# Fitting a nanobody to a four-helix bundle

The surface this nanobody covers is made of two helical stretches and an adjoining loop, with aromatic and aliphatic side chains lying beside polar groups. It belongs to a four-helix bundle protein from the Microgenomates group.

Target sequence: MEFSKEIIRLCKILPKSIITIPLIGQLIRSGTAIGANYIEANDSLGKKDFIHRIKIARKEAKETMYWLKLINEADNKFKEQIEILLKECTELKNILSAIIKNSI

Starting nanobody: EVQLQASGGGFVQPGGSLRLSCAASGSIKSLGSVGWFRQAPGKEREFVSAIDLLFTGKSYYADSVKGRFTISRDNSKNTVYLQMNSLRAEDTATYYCAPTYNGRGEVFYDYWGQGTQVTVSS

Folding the sequences together gives this model.
Amino acid sequence: MEFSKEIIRLCKILPKSIITIPLIGQLIRSGTAIGANYIEANDSLGKKDFIHRIKIARKEAKETMYWLKLINEADNKFKEQIEILLKECTELKNILSAIIKNSI
Amino acid sequence: EVQLQASGGGFVQPGGSLRLSCAASGSIKSLGSVGWFRQAPGKEREFVSAIDLLFTGKSYYADSVKGRFTISRDNSKNTVYLQMNSLRAEDTATYYCAPTYNGRGEVFYDYWGQGTQVTVSS
Repeated sequence: MEFSKEIIRLCKILPKSIITIPLIGQLIRSGTAIGANYIEANDSLGKKDFIHRIKIARKEAKETMYWLKLINEADNKFKEQIEILLKECTELKNILSAIIKNSI
Repeated sequence: EVQLQASGGGFVQPGGSLRLSCAASGSIKSLGSVGWFRQAPGKEREFVSAIDLLFTGKSYYADSVKGRFTISRDNSKNTVYLQMNSLRAEDTATYYCAPTYNGRGEVFYDYWGQGTQVTVSS
């Protein structure tokens, strides 16, 4: 849950322009979906459902990394904050991959 | 392959307390969730408790142990603990820890290890 809060905090401070507004919207959706899908996996009905939900969470993590990179390209005034979140998101993706591997 | 080893069992009188440890050979977060299970002689292995290690930290308990047992973790030691209070004779069993996939204590991992014996007797 802490990563989703940091995404929201970043989005609050980012400059809003014709270029950044759509990217911020995408970042919020994908960034908060990681935790949401992980929570859904904990309510899974079995192994296949669990793995499916974890794979979705990992997909959202990869997408979040992409939106963070695009925002950094569009406006680099917050490069340090974005790079911290990129590192955290990469770690989440790697952990989710390990969970999938350990579940097969 | 991350391996789990349970320890901390022993002999205790009814009403007593024990703390079990489940130590991981690697990063415990990569397991997602870890659970405790127990098996008394002549009975099937049953779920005791589980904890989500990645996002929520949510704890789950079998009805028979709610209010008496507390599951916790120490990420720096890659260890999950089971604090067992108000122990009863029916808690006597070999206790195992294993990765779980959800809050219902389902296990997709076949290796159980040696477990740790808890004996509650006068």

Residues are numbered sequentially along each chain, not by an antibody scheme, and CDR1, CDR2 and CDR3 are the nanobody's binding loops. Every structure and outcome here is a computer prediction, not a laboratory measurement. Each variant makes its swaps on the baseline, the best design up to that point, and is compared with it.

## The aromatic patches at target Tyr38 and Phe50

What happens with D52E in CDR2 and Y109R in CDR3? The pair is predicted to improve binding and becomes the baseline. Glu52, like the shorter aspartate, hydrogen-bonds to target Tyr38 and rests against it. Arg109 grazes target Asn102, whereas the tyrosine had no lasting contact. These small differences do not reveal which swap matters.

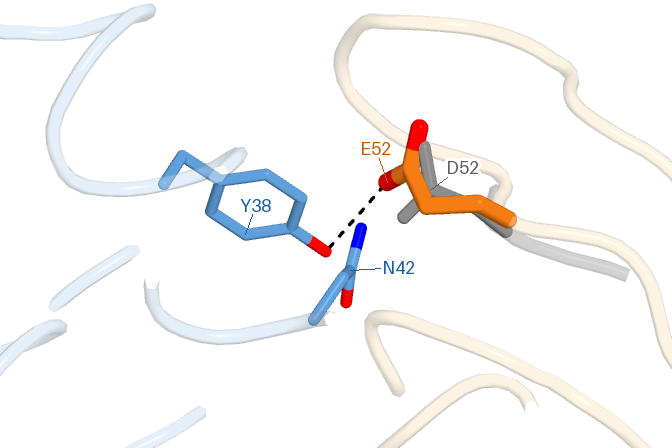
D52E beside target Tyr38 and Asn42, with the old side chain gray, the new one orange and target residues blue. In every panel, a dashed line is a polar contact in that particular model; some don't hold up in repeat predictions, and the text doesn't count them.

How does the design take F55L in CDR2 with Y101N in CDR3? Predicted affinity decreases, so both are dropped. Phe55 lies against target Ile34, Gly35, Tyr38 and Leu92, while leucine meets Met1, Tyr38 and Ile39. Tyr101 covers target Gly46, Lys47 and Phe50 and hydrogen-bonds to the Lys47 backbone; asparagine keeps Phe50 and bonds to Ser44 instead. New polar bonds may not repay the lost ring surface.

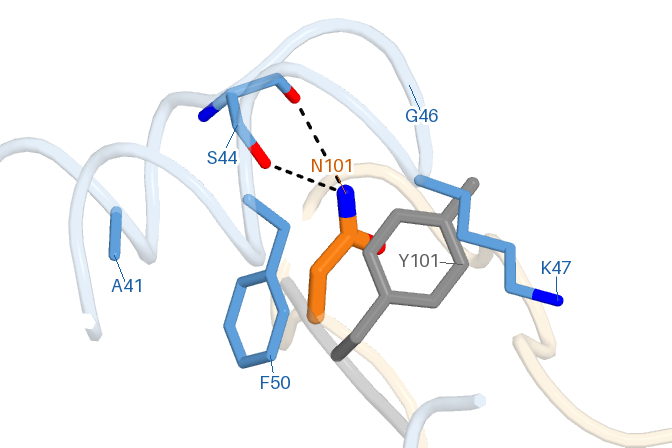
Y101N with target Ser44, Gly46, Lys47 and Phe50.

What of G32F in CDR1 together with L54Y in CDR2? They are expected to reduce affinity, and the baseline stands. Gly32 bonds through its backbone to target Tyr38, and Leu54 nestles against Tyr38 and Ile95. The variant cannot be placed reliably on the target, so crowding by the added rings is only a guess.

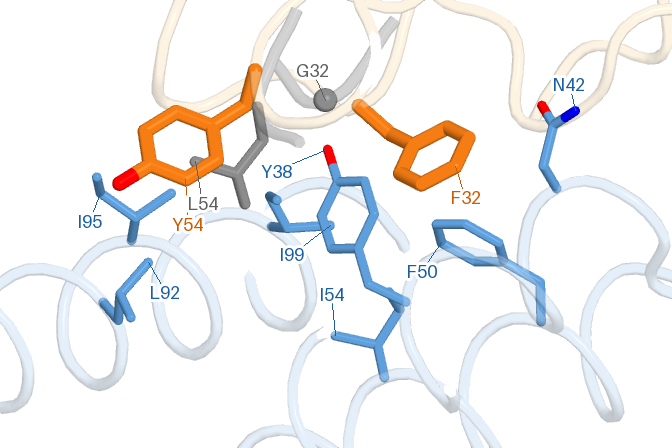
G32F and L54Y near target Tyr38, Phe50, Ile95 and Ile99.

## CDR3 and the region around target Ser44

Where do Y101L, R104K and R109L, all in CDR3, lead? This set is predicted to impair binding and is discarded. Leucine lacks the hydroxyl with which Tyr101 can reach the target Lys47 backbone. Lysine offers fewer hydrogen-bond donors than Arg104, which bonds to the target Ser44 backbone. With no dependable model of the complex, the cause remains open.

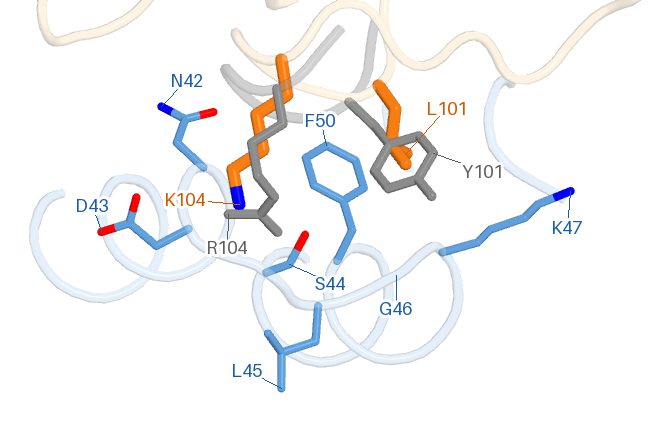
Y101L and R104K beside target Ser44, Lys47 and Phe50.

And if glutamines go into CDR3, as G103Q and R104Q? The change is predicted to be neutral and is not kept. Gly103 only brushes target Asn42, whereas Gln103 makes a backbone-to-backbone hydrogen bond with it and also bonds to Asp43. Gln104 loses the arginine's hold on the target Ser44 backbone. Gain and loss plausibly cancel.

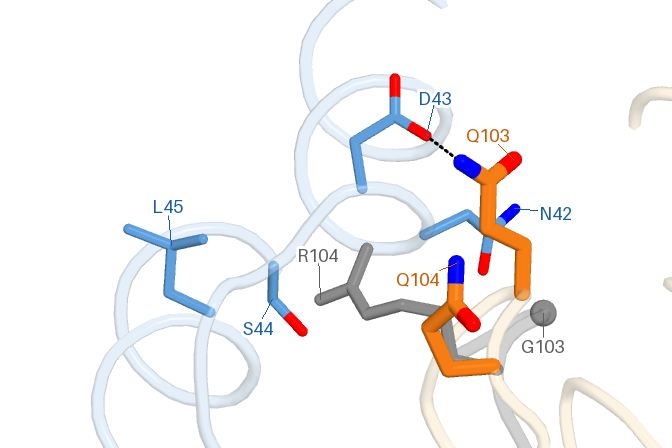
G103Q and R104Q along target Asn42, Asp43 and Ser44.

What follows from L54E in CDR2 and F108N in CDR3? Predicted affinity decreases sharply, leaving the baseline in place. Phe108 sits against target Lys47, Phe50 and Ser103 and bonds to Lys47 through its backbone, while Leu54 covers target Tyr38 and Ile95. The variant's placement is uncertain, but polar side chains seem poor substitutes at these largely nonpolar contacts.

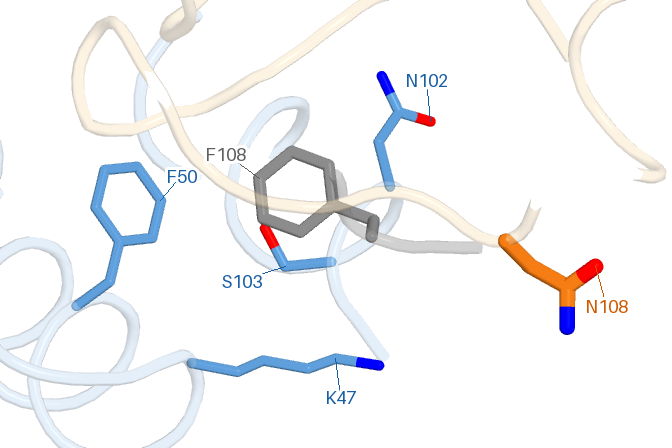
F108N, laid onto the earlier design's pose, with target Lys47, Phe50 and Ser103.

How about Y101W and N102M, neighbors in CDR3? Together they are predicted to be deleterious, and neither stays. Tryptophan changes the shape of the ring facing target Lys47 and Phe50, and methionine replaces the binder amide that leans on target Asn42. No trustworthy arrangement emerges to show which change is at fault.

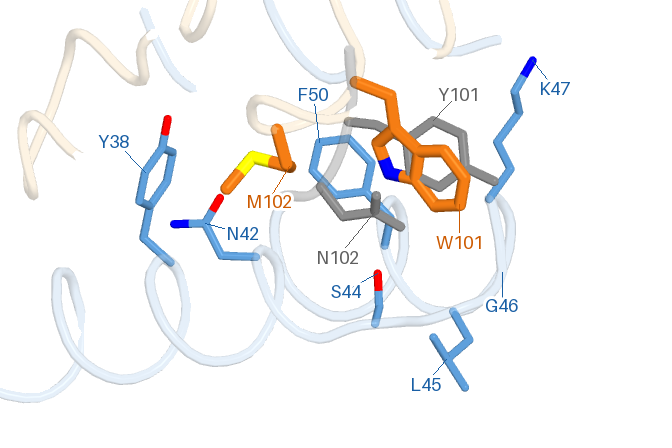
Y101W and N102M near target Asn42, Lys47 and Phe50.

## The helical face around target Tyr38 and Ile95

What do S30E in CDR1 and F55M in CDR2 do? They are expected to enhance affinity, and both join the baseline. Glu30 keeps the serine's backbone bond to target Asn102, and its longer side chain reaches Ala98. Met55 retains target Gly35 and Tyr38 but gives up Ile34 and Leu92, and binder Gly32 loses its bond to Tyr38. The Ala98 contact may help, though these contacts alone explain little.

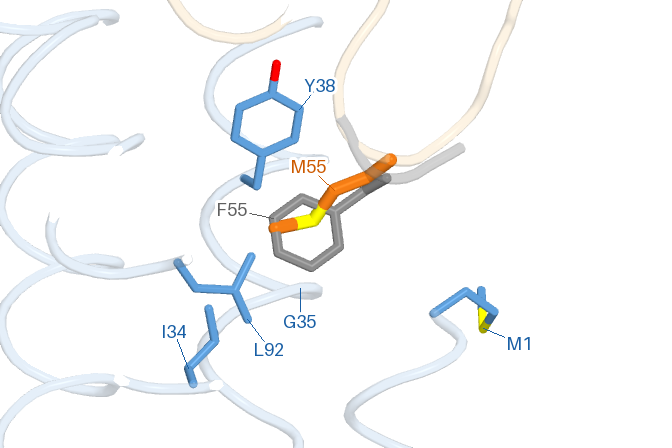
F55M among target Ile34, Gly35, Tyr38 and Leu92.

How do L54W in CDR2 and E106K in CDR3 fare? They are predicted to impair binding severely and are set aside. Glu106 scarcely meets target Gly46, while Leu54 fits against target Tyr38 and Ile95. Either the bulky tryptophan or the reversed charge could be responsible, and the modelled complex is too uncertain to say.

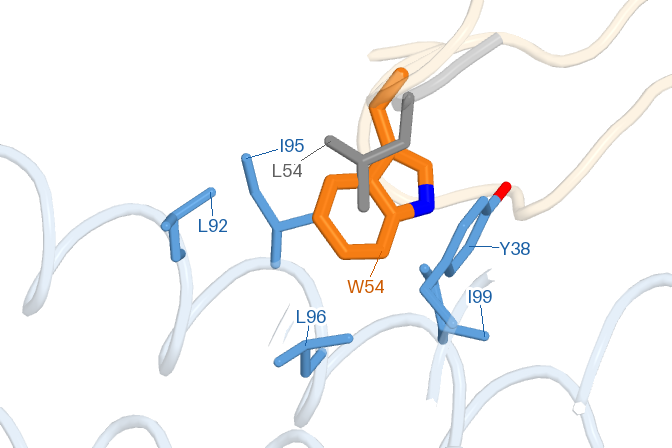
L54W beside target Tyr38, Leu92, Ile95 and Ile99.

What comes of E30I and G32W in CDR1, with M55F in CDR2? Predicted affinity decreases steeply, and the baseline holds. Glu30 touches target Ala98, Met55 touches Gly35 and Tyr38, and Gly32 skims Tyr38 and Ile99; their replacements cannot be positioned with confidence. Phe55 was accommodated earlier, so suspicion falls more on the other swaps, especially a large ring where glycine had no side chain.

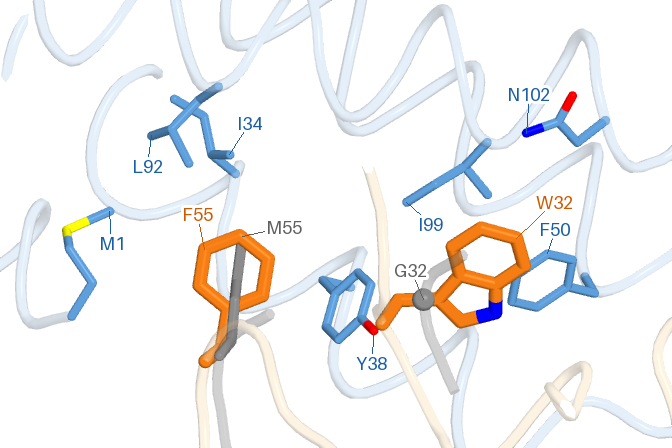
M55F and G32W near target Ile34, Tyr38, Phe50 and Ile99.

What is the effect of L54I in CDR2 alongside Y101L in CDR3? The pair is expected to reduce affinity greatly and is not adopted. Ile54 keeps target Tyr38 and Ile95 and adds Ile99. Leu101 still meets target Lys47 and Phe50, but loses Gly46 and the hydrogen bond to the Lys47 backbone. Binder Phe108 also stops resting against Lys47, suggesting that the tyrosine helps organize this part of CDR3.

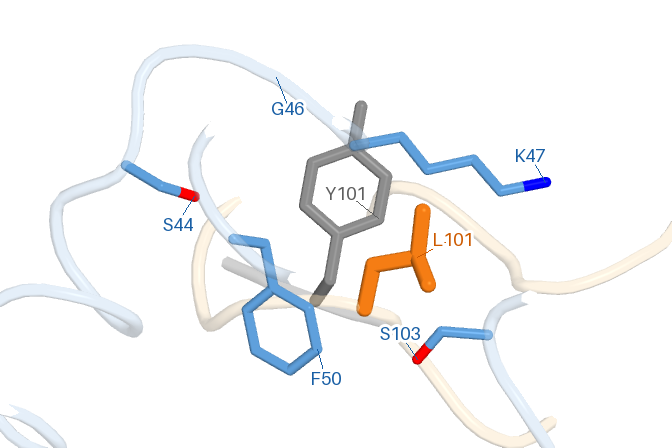
Y101L facing target Gly46, Lys47 and Phe50.

What about G32S in CDR1, with T100V and G103L in CDR3? Predicted affinity increases, making this the new baseline. Ser32 hydrogen-bonds to target Tyr38 through both backbone and side chain, and fits against Phe50 and Ile99. Binder Lys29 now reaches target Ile95, and Leu54 and Met55 reach Leu92. Like their predecessors, Val100 has no persistent contact and Leu103 only grazes target Asn42. The small, polar serine is the likeliest contributor, though it is not tested alone.

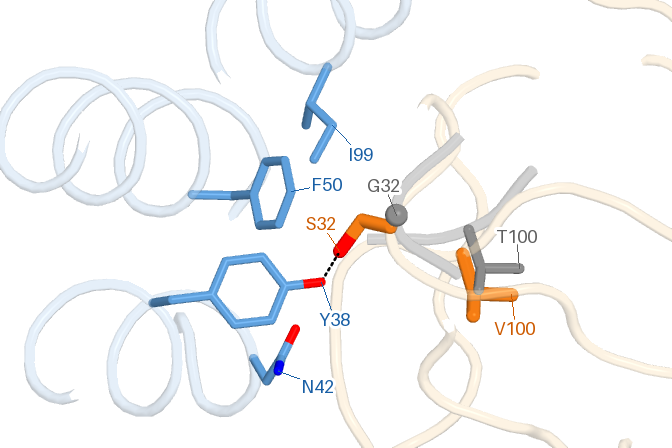
G32S and T100V with target Tyr38, Asn42, Phe50 and Ile99.

## The center and rim of the interface

What if tyrosines enter CDR2 and CDR3, as E52Y and N102Y? This is predicted to be strongly deleterious, so the baseline remains. Glu52 accepts a hydrogen bond from target Tyr38, and binder Asn102 lightly touches target Asn42 and Ser44. The variant has no convincing placement; losing the carboxylate or adding bulk could each account for the result.

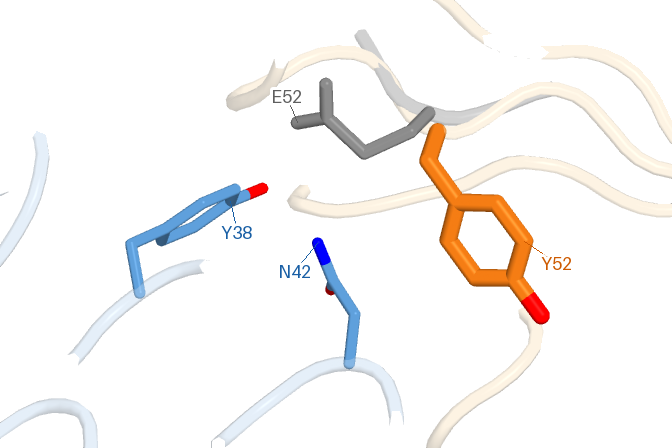
E52Y, laid onto the earlier design's pose, beside target Tyr38 and Asn42.

How does the interface respond to L31F in CDR1 and T56R in CDR2? Predicted affinity decreases markedly, and both are rejected. Phe31 loses the leucine's faint contact with target Ile99 and Asn102. Thr56 just brushes target Ile39, but arginine brings a positive charge close to target Lys5. Repulsion may contribute, as may binder Leu54 and Met55 both leaving target Leu92.

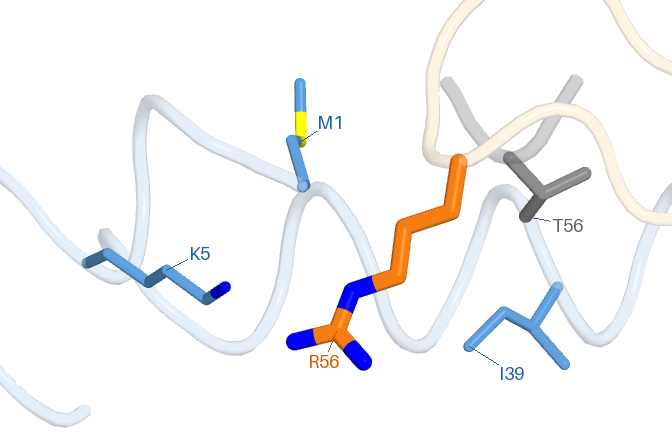
T56R near target Met1, Lys5 and Ile39.

What results from E30Q, L54V and N102L, one in each CDR? They are predicted to impair binding heavily and go no further. Gln30 keeps the glutamate's contacts, and Leu102 settles against target Asn42, but the shorter Val54 misses target Leu92. Binder Phe108 also lets go of target Lys47, and Arg109 loses a bond to the target Asn102 backbone. The cost appears to be spread across the interface.

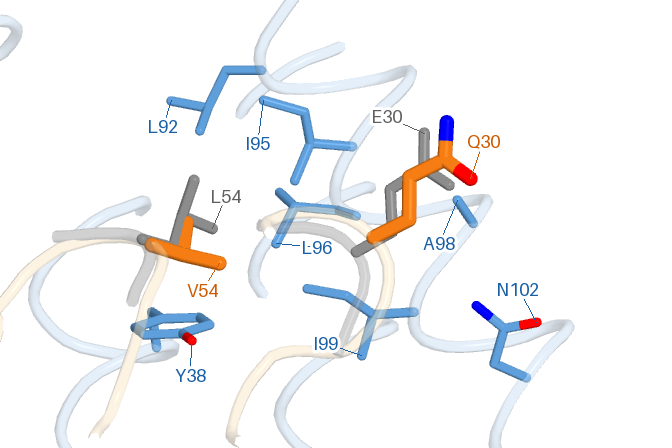
L54V and E30Q with target Tyr38, Leu92, Ile95, Ala98 and Asn102.

And E30Y in CDR1 paired with L54Y in CDR2? They are expected to reduce affinity substantially, leaving the baseline unchanged. Tyr30 preserves the glutamate's contacts and adds target Ile95. Tyr54 meets target Tyr38, Leu92 and Ile95, just as leucine does. Binder Met55 loses target Leu92, but that hardly explains so large a drop.

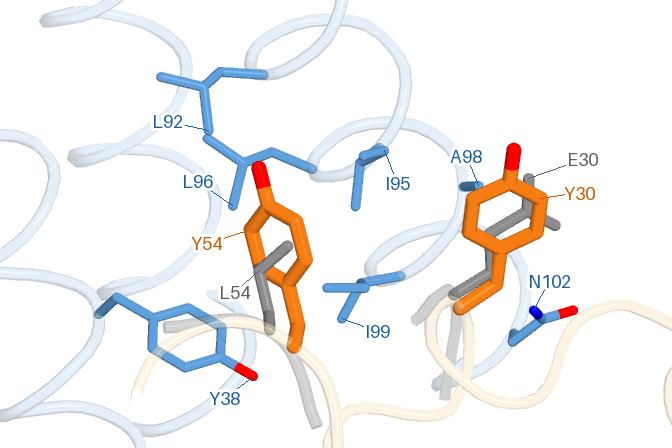
L54Y and E30Y over target Tyr38, Leu92, Ile95 and Ala98.

What happens when E30S and S32G in CDR1 and E52D in CDR2 restore the starting residues? Predicted affinity decreases greatly, and the baseline is retained. Ser30 no longer reaches target Ala98. Gly32 keeps its backbone bond to target Tyr38 but loses the side-chain bond and the contacts with Phe50 and Ile99. Asp52 engages Tyr38 much as glutamate does. The result supports Glu30, Ser32 and Glu52 as a group without separating their roles.

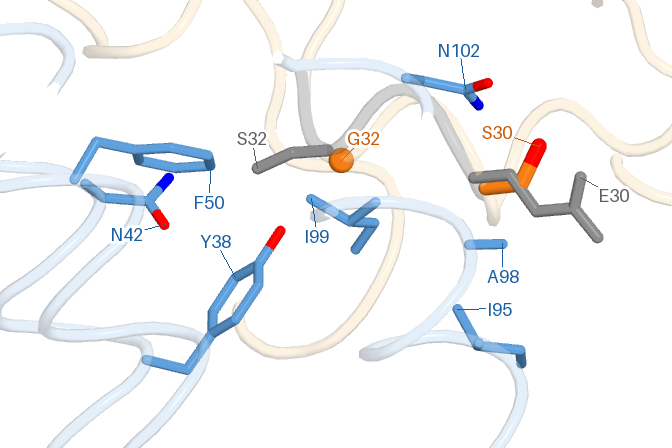
S32G and E30S near target Tyr38, Phe50, Ala98 and Ile99.

## The whole interface

The best design carries S30E, G32S, D52E, F55M, T100V, G103L and Y109R. It is predicted to bind far better than the starting nanobody, with moderate confidence in the modelled interface.

Final nanobody: EVQLQASGGGFVQPGGSLRLSCAASGSIKELSSVGWFRQAPGKEREFVSAIELLMTGKSYYADSVKGRFTISRDNSKNTVYLQMNSLRAEDTATYYCAPVYNLRGEVFRDYWGQGTQVTVSS

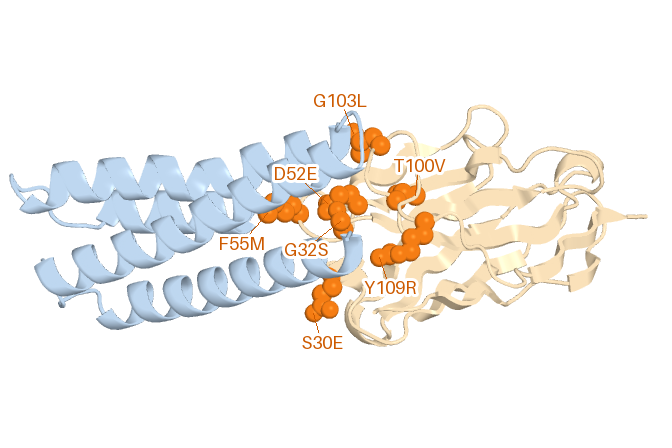
The final complex, with the target pale blue, the binder pale orange and side chains that differ from the start as orange spheres.

Because swaps always come in groups, preferences at single positions are inferences. Around target Tyr38, the predictions favor hydrogen-bond partners: a small serine at binder position 32 and a glutamate at 52. Beside them, they favor leucine at 54 against target Tyr38, Leu92 and Ile95, and flexible methionine at 55 against Gly35, Tyr38 and Leu92. Glutamate at 30 is long enough to reach target Ala98.

At target Lys47 and Phe50, the predictions favor the binder's aromatic Tyr101 and Phe108. Arginines suit the polar rim, where binder Arg104 forms a salt bridge with target Asp43 and bonds to the Ser44 backbone, and Arg109 bonds to the backbone of target Asn102 and Ile104. Position 104 looks more negotiable, since glutamines at 103 and 104 together are predicted to be neutral.

The predictions disfavor large rings at binder positions 32 and 52, a positive charge at 56 near target Lys5, and a polar replacement for Phe108. Every variant that replaces Leu54 or Tyr101 is predicted to impair binding, even when it adds contacts.